Engineer: The target is an RNA recognition motif (RRM) from Burkholderiaceae.

Target sequence: MHLTVWNVPESCSEQDVREFFERELGHYAKGVTVYDAGTSNAHADLELDSDVPYVADAVARELQGRRLAGVALRVSAAPFDEEESPRG

Starting minibinder: GKKEAKKFVRKLVKELRKKAENGEEEEMKRIMMEAEEKSAALFRETFKSEEEFEEFEKEMKEEYKDDPEDAKLLHGALMVLFLAWKRNN

Predicted starting complex, target first:
């Protein structure tokens, strides 16, 4: 199950983002992929170790506005390919 | 305490299981959201560290190891409750 993370700081590497979510979610964070790292368009895909319907919705609510490098993240439970997909 | 937290989670998994069997996914989301709110005071009083919460997770997962359907629901519920507890603690 996947969440999209917007507003990833330009200064953060993929490793920085991965360590952040591993700290917040522990072993529940299955994977993190960062797109356009090092740019103002940086965003991430967070893969969760669960596929039950309430997890993505609830995790997005709990992580909404969490700060990474002083920047409030925007977390979406929407699937990866909606209107926020970088290249469709 | 811990006994009350276990009873809370058992009731939660039972409610989620009934909705899952009926395909009521939006209702499962509502149940989980209410559980996050209802758990706040109890879990704050019960768990003082991540280690205590993780021990609780292990005990609950062991309790459900022979029921794969409930174990799956439990795993997701524990993830959400952990995040809610961590935000408040």
């Amino acid at each position: 199950m996947h969440l999209t993370v917007w507003n990833v700081p330009e200064s953060c590497s993929e490793q920085d983002v991965r360590e952040f979510f591993e700290r917040e979610l522990g072993h529940y964070a299955k994977g993190v992929t960062v797109y356009d790292a090092g740019t103002s368009n940086a965003h991430a895909d967070l893969e969760l170790d669960s596929d039950v319907p309430y997890v993505a919705d609830a995790v997005a609510r709990e992580l909404q506005g969490r700060r990474l490098a002083g920047v409030a993240l925007r977390v979406s439970a929407a699937p990866f390919d909606e209107e926020e997909s970088p290249r469709g | 305490g811990k006994k009350e937290a276990k009873k809370f989670v058992r009731k939660l998994v039972k409610e989620l299981r009934k909705k899952a069997e009926n395909g009521e996914e939006e209702e499962m989301k509502r149940i989980m959201m209410e559980a996050e709110e209802k758990s706040a005071a109890l879990f704050r009083e019960t768990f003082k560290s991540e280690e205590e919460f993780e021990e609780f997770e292990k005990e609950m997962k062991e309790e459900y190891k022979d029921d794969p359907e409930d174990a799956k629901l439990l795993h997701g519920a524990l993830m959400v409750l952990f995040l809610a507890w961590k935000r408040n603690n």

Analyst: All structures and binding effects here are computed, not measured.

Engineer: What do E36A and L73I do? Binder E36 forms a salt bridge with target R61, and binder L73 rests against target Y54, with a backbone hydrogen bond.

Analyst: This mutant underperforms the start in silico. A36 only grazes target E62, and I73 target V52 and Y54. Either lost attachment could be responsible.

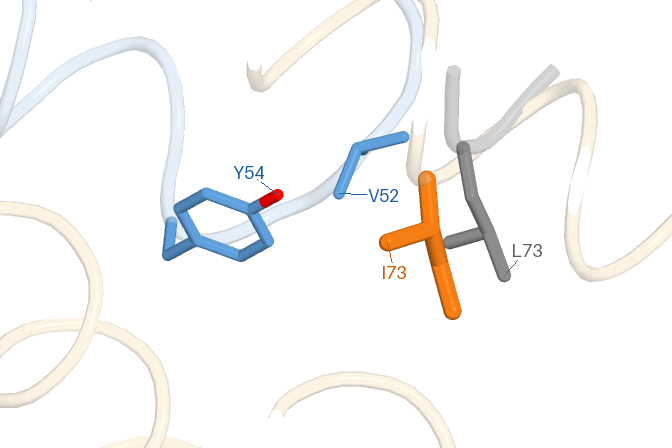
L73I near target V52 and Y54, with the old side chain gray, the new one orange and target residues blue. These views use one predicted model apiece and draw its polar contacts as dashes; the text counts only contacts that most of the models share.

Engineer: And M28R with L83R? Binder M28 touches target P53 and Y54, while L83 lies against target L25, V59 and E62.

Analyst: The modelled interaction gets weaker. R83 gains a salt bridge to target E62 and a hydrogen bond to E24's backbone but leaves V59, and R28 hardly reaches target Y54. The polar links probably cannot replace the hydrophobic packing.

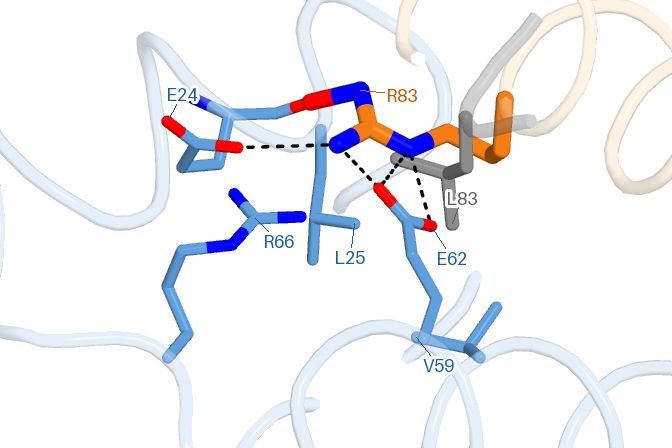
L83R with target E24, L25, V59 and E62.

Engineer: What about E25K and M79F? Binder E25 touches target P53, and M79 touches target Y28, D49 and V55.

Analyst: The prediction is essentially unchanged, so the start remains the best design so far. K25 still meets target P53, while F79 trades target D49 for L48 and V59, suggesting room for another hydrophobic shape.

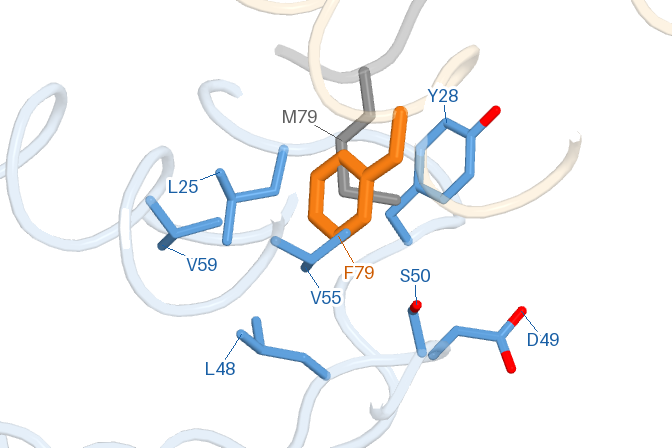
M79F among target Y28, L48, D49, V55 and V59.

Engineer: How about K29L and E36D, in helix 2? Binder K29 lies along target P53, Y54 and D57, and E36 pairs with target R61.

Analyst: The modelled interface improves, and both swaps carry forward. L29 sits against target D57, A58 and R61, and binder M33 adds target A58 and E62. D36 loses the salt bridge and stays near target E62's like charge, so leucine's fit against the target helix is the likelier cause, though this pair cannot establish that.

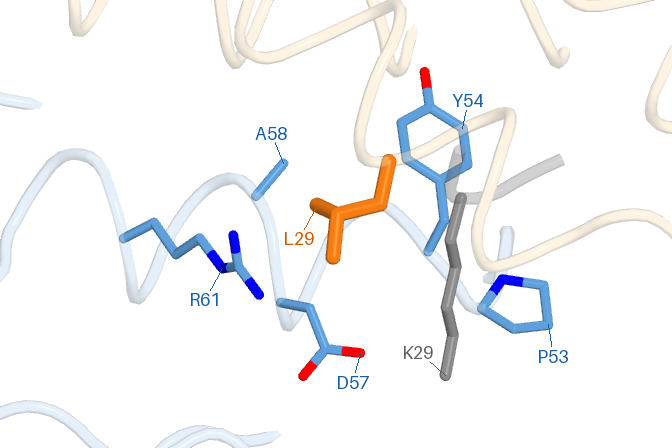
K29L with target P53, Y54, D57, A58 and R61.

Engineer: What follows from V80L and R87H? Binder V80 touches target A58, while R87 forms a salt bridge with target E62 and leans on R66.

Analyst: A large predicted loss. L80 adds target V59, and H87 hydrogen-bonds to target R66 but loses the bridge. Binder M79 also loses target L48 and V59. Both crowding and the missing charge pair may contribute.

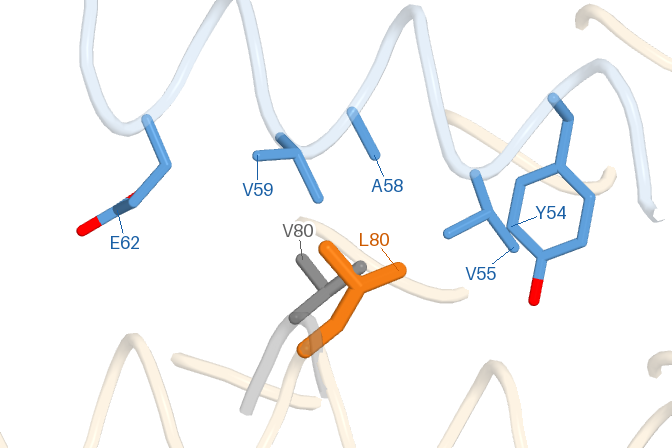
V80L with target V55, A58 and V59.

Engineer: And E25L with R87M? Binder E25 touches target P53, and R87 meets target E62 and R66.

Analyst: The pair is predicted to destabilize the complex. L25 keeps target P53 and M87 keeps target R66, but neutral methionine cannot form the salt bridge to E62, which is the likely cost.

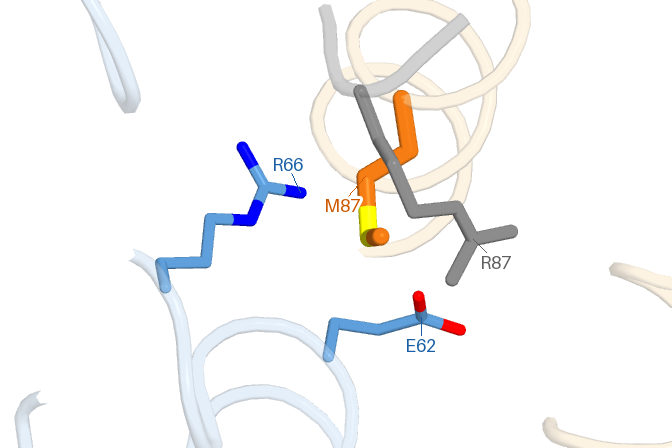
R87M beside target E62 and R66.

Engineer: What about E4M and E54F? Binder E4 has no lasting target contact, and E54, in helix 3, just brushes target H27.

Analyst: This mutant outperforms the best design so far in silico, and both swaps are kept. F54 packs against target H27, while M4 still makes no lasting contact. Contact between the rings plausibly helps, though neither swap is isolated.

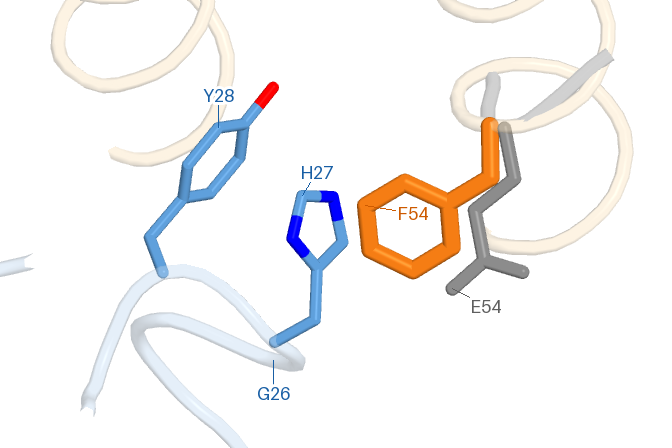
E54F with target G26, H27 and Y28.

Engineer: How does L29K with D67E fare? Binder L29 touches target D57, A58 and R61, while binder D67 is in a loop off the interface.

Analyst: The modelled interface deteriorates sharply. K29 forms a salt bridge with target D57 and touches Y54, but leaves A58 and R61. Binder E67 stays off the interface, so that lost packing probably outweighs the bridge.

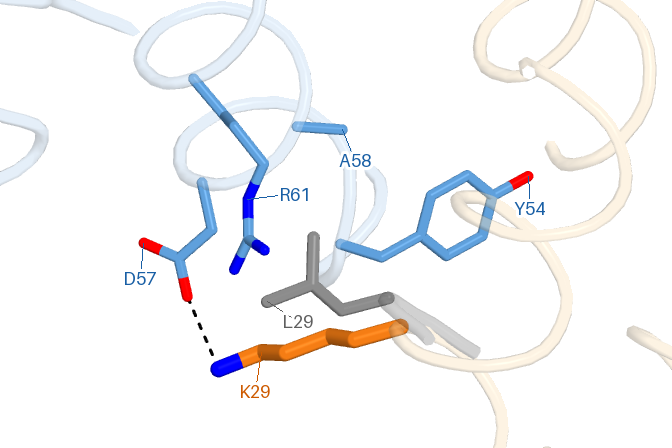
L29K with target Y54, D57, A58 and R61.

Engineer: And E51K with M79L? Binder E51 has no regular target partner, while M79 nestles among target Y28, L48, D49, V55 and V59.

Analyst: It is roughly a tie in silico, and neither swap is kept. K51 finds no partner, and L79 retains only target Y28 and V55. The wider reach of methionine seems dispensable here.

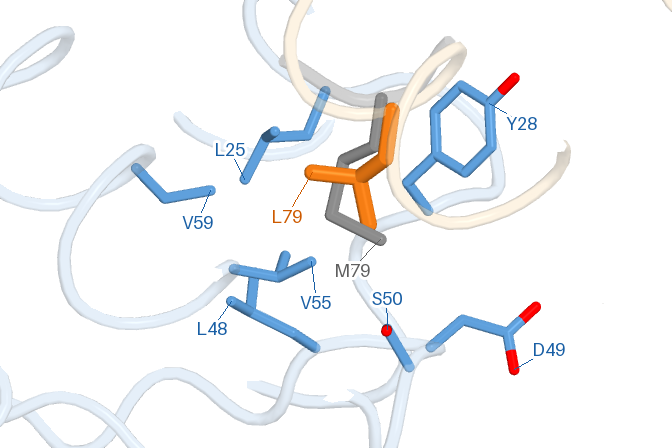
M79L among target Y28, L48, D49, V55 and V59.

Engineer: What if M79L comes with L78F? Binder L78 only skims target Y28, beside M79's patch.

Analyst: That gives a predicted loss. L79 again keeps target Y28 and V55, and F78 still only skims Y28. Binder E57 loses its hydrogen bond to target H27, and binder F82 leaves target Y28. As M79L seemed tolerated, the bulkier F78 may be disturbing its neighbours.

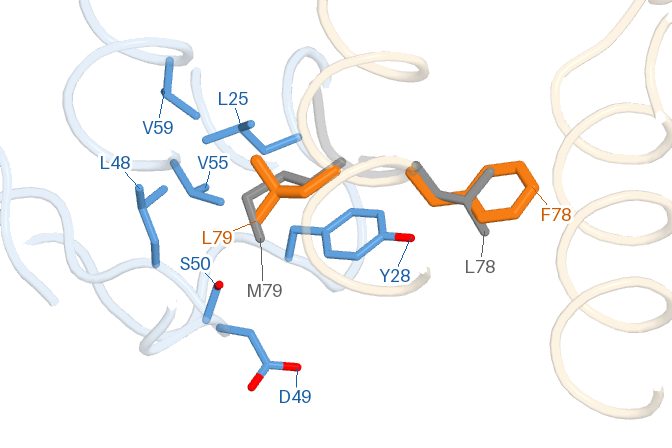
M79L and L78F near target Y28, L48 and V55.

Engineer: And L29K with M79L? Binder L29 covers target D57, A58 and R61, and M79 the patch around target V55.

Analyst: The modelled interaction gets much weaker. K29 shifts to target P53 and Y54 and pairs with D57, L79 makes its narrower contacts, and binder M33 loses target A58 and E62. The earlier tie with M79L points to lysine as the main cause.

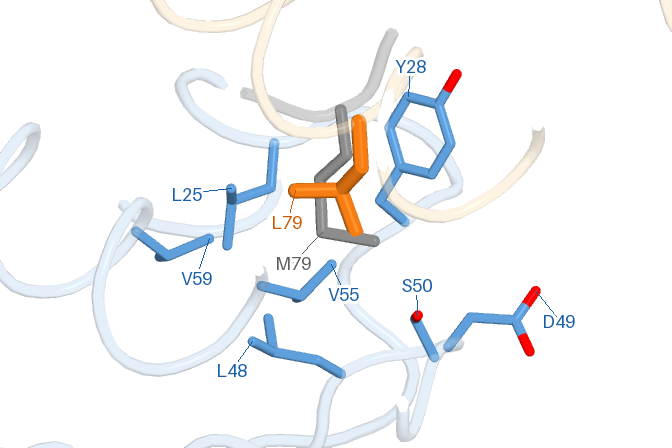
M79L with target Y28, L48, V55 and V59.

Engineer: What do L74M and L78F do? Binder L74 has no persistent target contact, and L78 brushes target Y28.

Analyst: They underperform in silico. Neither gains a contact, and binder E57 stops packing against target Y28. F78 is again a suspect, but the contacts explain little.

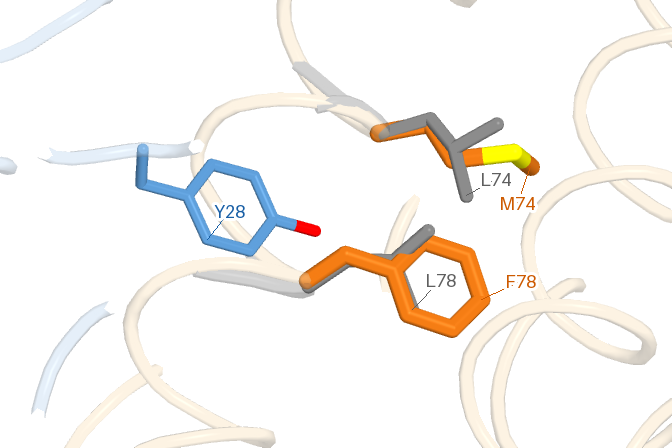
L78F and L74M with target Y28.

Engineer: How about L29F and L78P? Binder L29 sits on target D57, A58 and R61, and L78 at the edge of target Y28.

Analyst: The predicted loss is large. No reliable binding arrangement emerges, so there are no contacts to interpret. Proline may disrupt helix 4, and phenylalanine may be too bulky, but their effects cannot be separated.

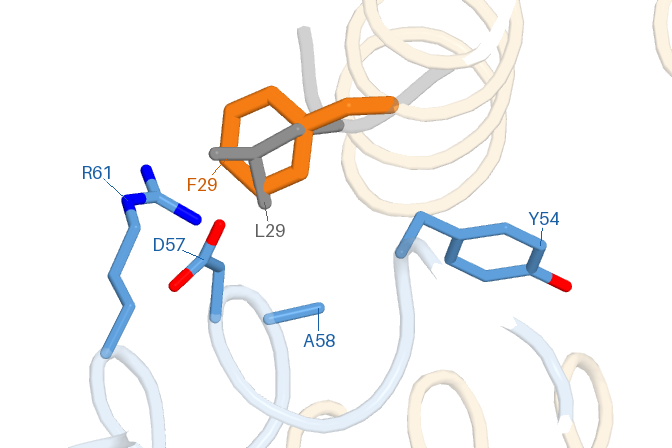
L29F with target Y54, D57, A58 and R61.

Engineer: And L29K with L78F, starting from those same contacts?

Analyst: This mutant is predicted to destabilize the complex greatly. K29 again pairs with target D57 while abandoning A58 and R61, and F78 hardly meets target Y28. The loss exceeds those of the other L78F mutants, which implicates lysine.

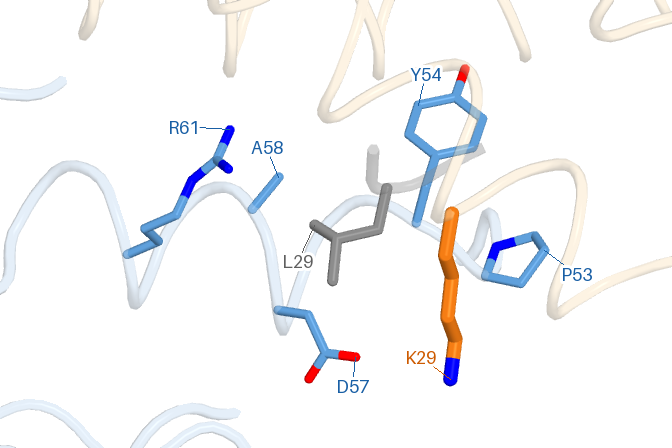
L29K beside target P53, Y54, D57, A58 and R61.

Engineer: What about M79Y and R87T? Binder M79 fills the patch around target V55, while R87 engages target E62, R66 and the backbone of Q64.

Analyst: The modelled interface deteriorates markedly. Y79 keeps most of the patch but loses target V55. T87 hydrogen-bonds to target R66 but loses E62 and Q64. Threonine is probably too short, as well as uncharged, and tyrosine's hydroxyl may suit the greasy patch poorly.

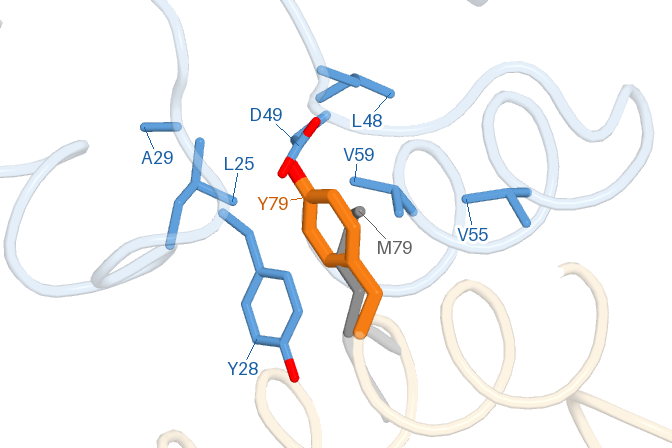
M79Y among target Y28, L48, D49, V55 and V59.

Engineer: And E25K with L29K? Binder E25 touches target P53 and hydrogen-bonds to Y54's backbone, while L29 meets target D57, A58 and R61.

Analyst: It underperforms by a wide margin in silico. K25 keeps only target P53, and K29 shifts toward target P53 and Y54, pairing with D57. E25K appeared harmless earlier, so losing leucine's packing probably dominates.

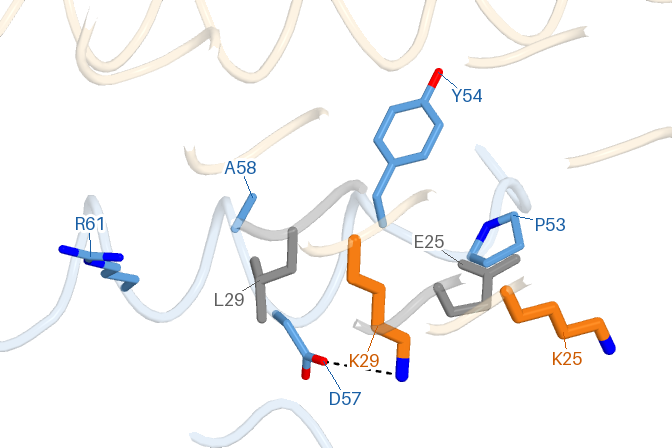
L29K and E25K with target P53, Y54, D57 and A58.

Engineer: What happens with L29K and H75F? Binder L29 has those same partners, and H75 touches target Y28 and hydrogen-bonds to D49.

Analyst: The modelled interaction becomes far weaker. F75 touches target H27, Y28 and D49 but cannot make histidine's hydrogen bonds, and K29 again leaves target A58 and R61. Lysine could explain the loss, leaving H75F's share uncertain.

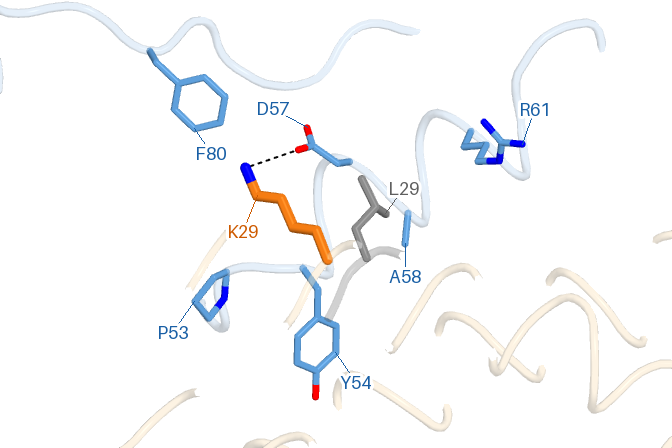
L29K near target Y54, D57, A58 and R61.

Engineer: And L29K with M79P? Binder L29 rests on the target helix around A58, and M79 spans target Y28, L48, D49, V55 and V59.

Analyst: A steep predicted loss results. K29 touches only target Y54, and P79 only target Y28. Both sites lose packing, and proline probably distorts helix 4 too.

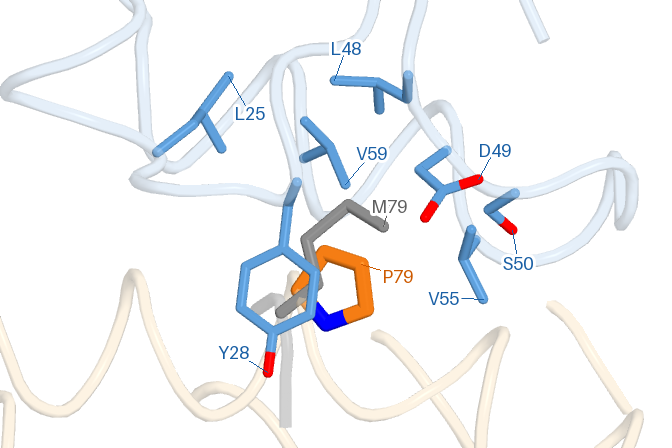
M79P among target Y28, L48, D49, V55 and V59.

Engineer: Which design comes out best overall?

Analyst: The one carrying E4M, K29L, E36D and E54F, a large predicted gain over the start.

Its sequence: GKKMAKKFVRKLVKELRKKAENGEEEEMLRIMMEADEKSAALFRETFKSEEEFFEFEKEMKEEYKDDPEDAKLLHGALMVLFLAWKRNN

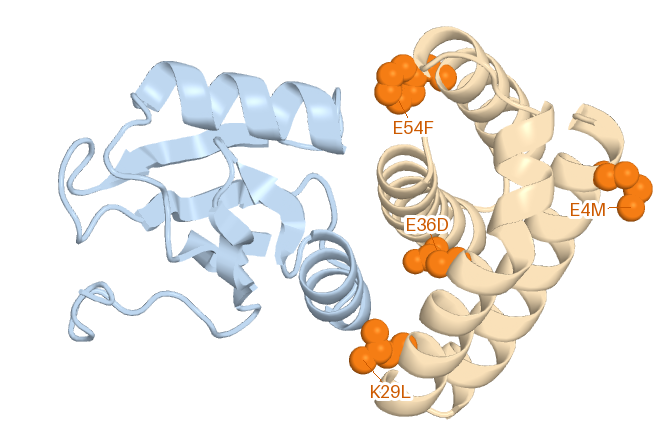
The final complex, with the target pale blue, the binder pale orange and side chains changed from the start as orange spheres.

Engineer: What does this target want from a binder?

Analyst: The predictions favor hydrophobic packing along the target helix running from P53 to L63. The clearest preference is for leucine at binder position 29, against target D57, A58 and R61, with binder M33 alongside. Binder L16, M28 and M32 cover target Y54. On helix 4, binder V80 and L83 extend the nonpolar face, and position 79 appears to accept methionine, leucine or phenylalanine against target Y28 and V55.

Around that core, the favored design has binder R87 paired with target E62, binder H75 hydrogen-bonded to target D49, and an aromatic ring at binder 54 against target H27, although the evidence comes from paired swaps.

The predictions argue against lysine at binder 29, even with its salt bridge, and against losing arginine at 87. More tentatively, they disfavor arginines at binder 28 and 83, extra bulk at 78 or 80, and proline within helix 4.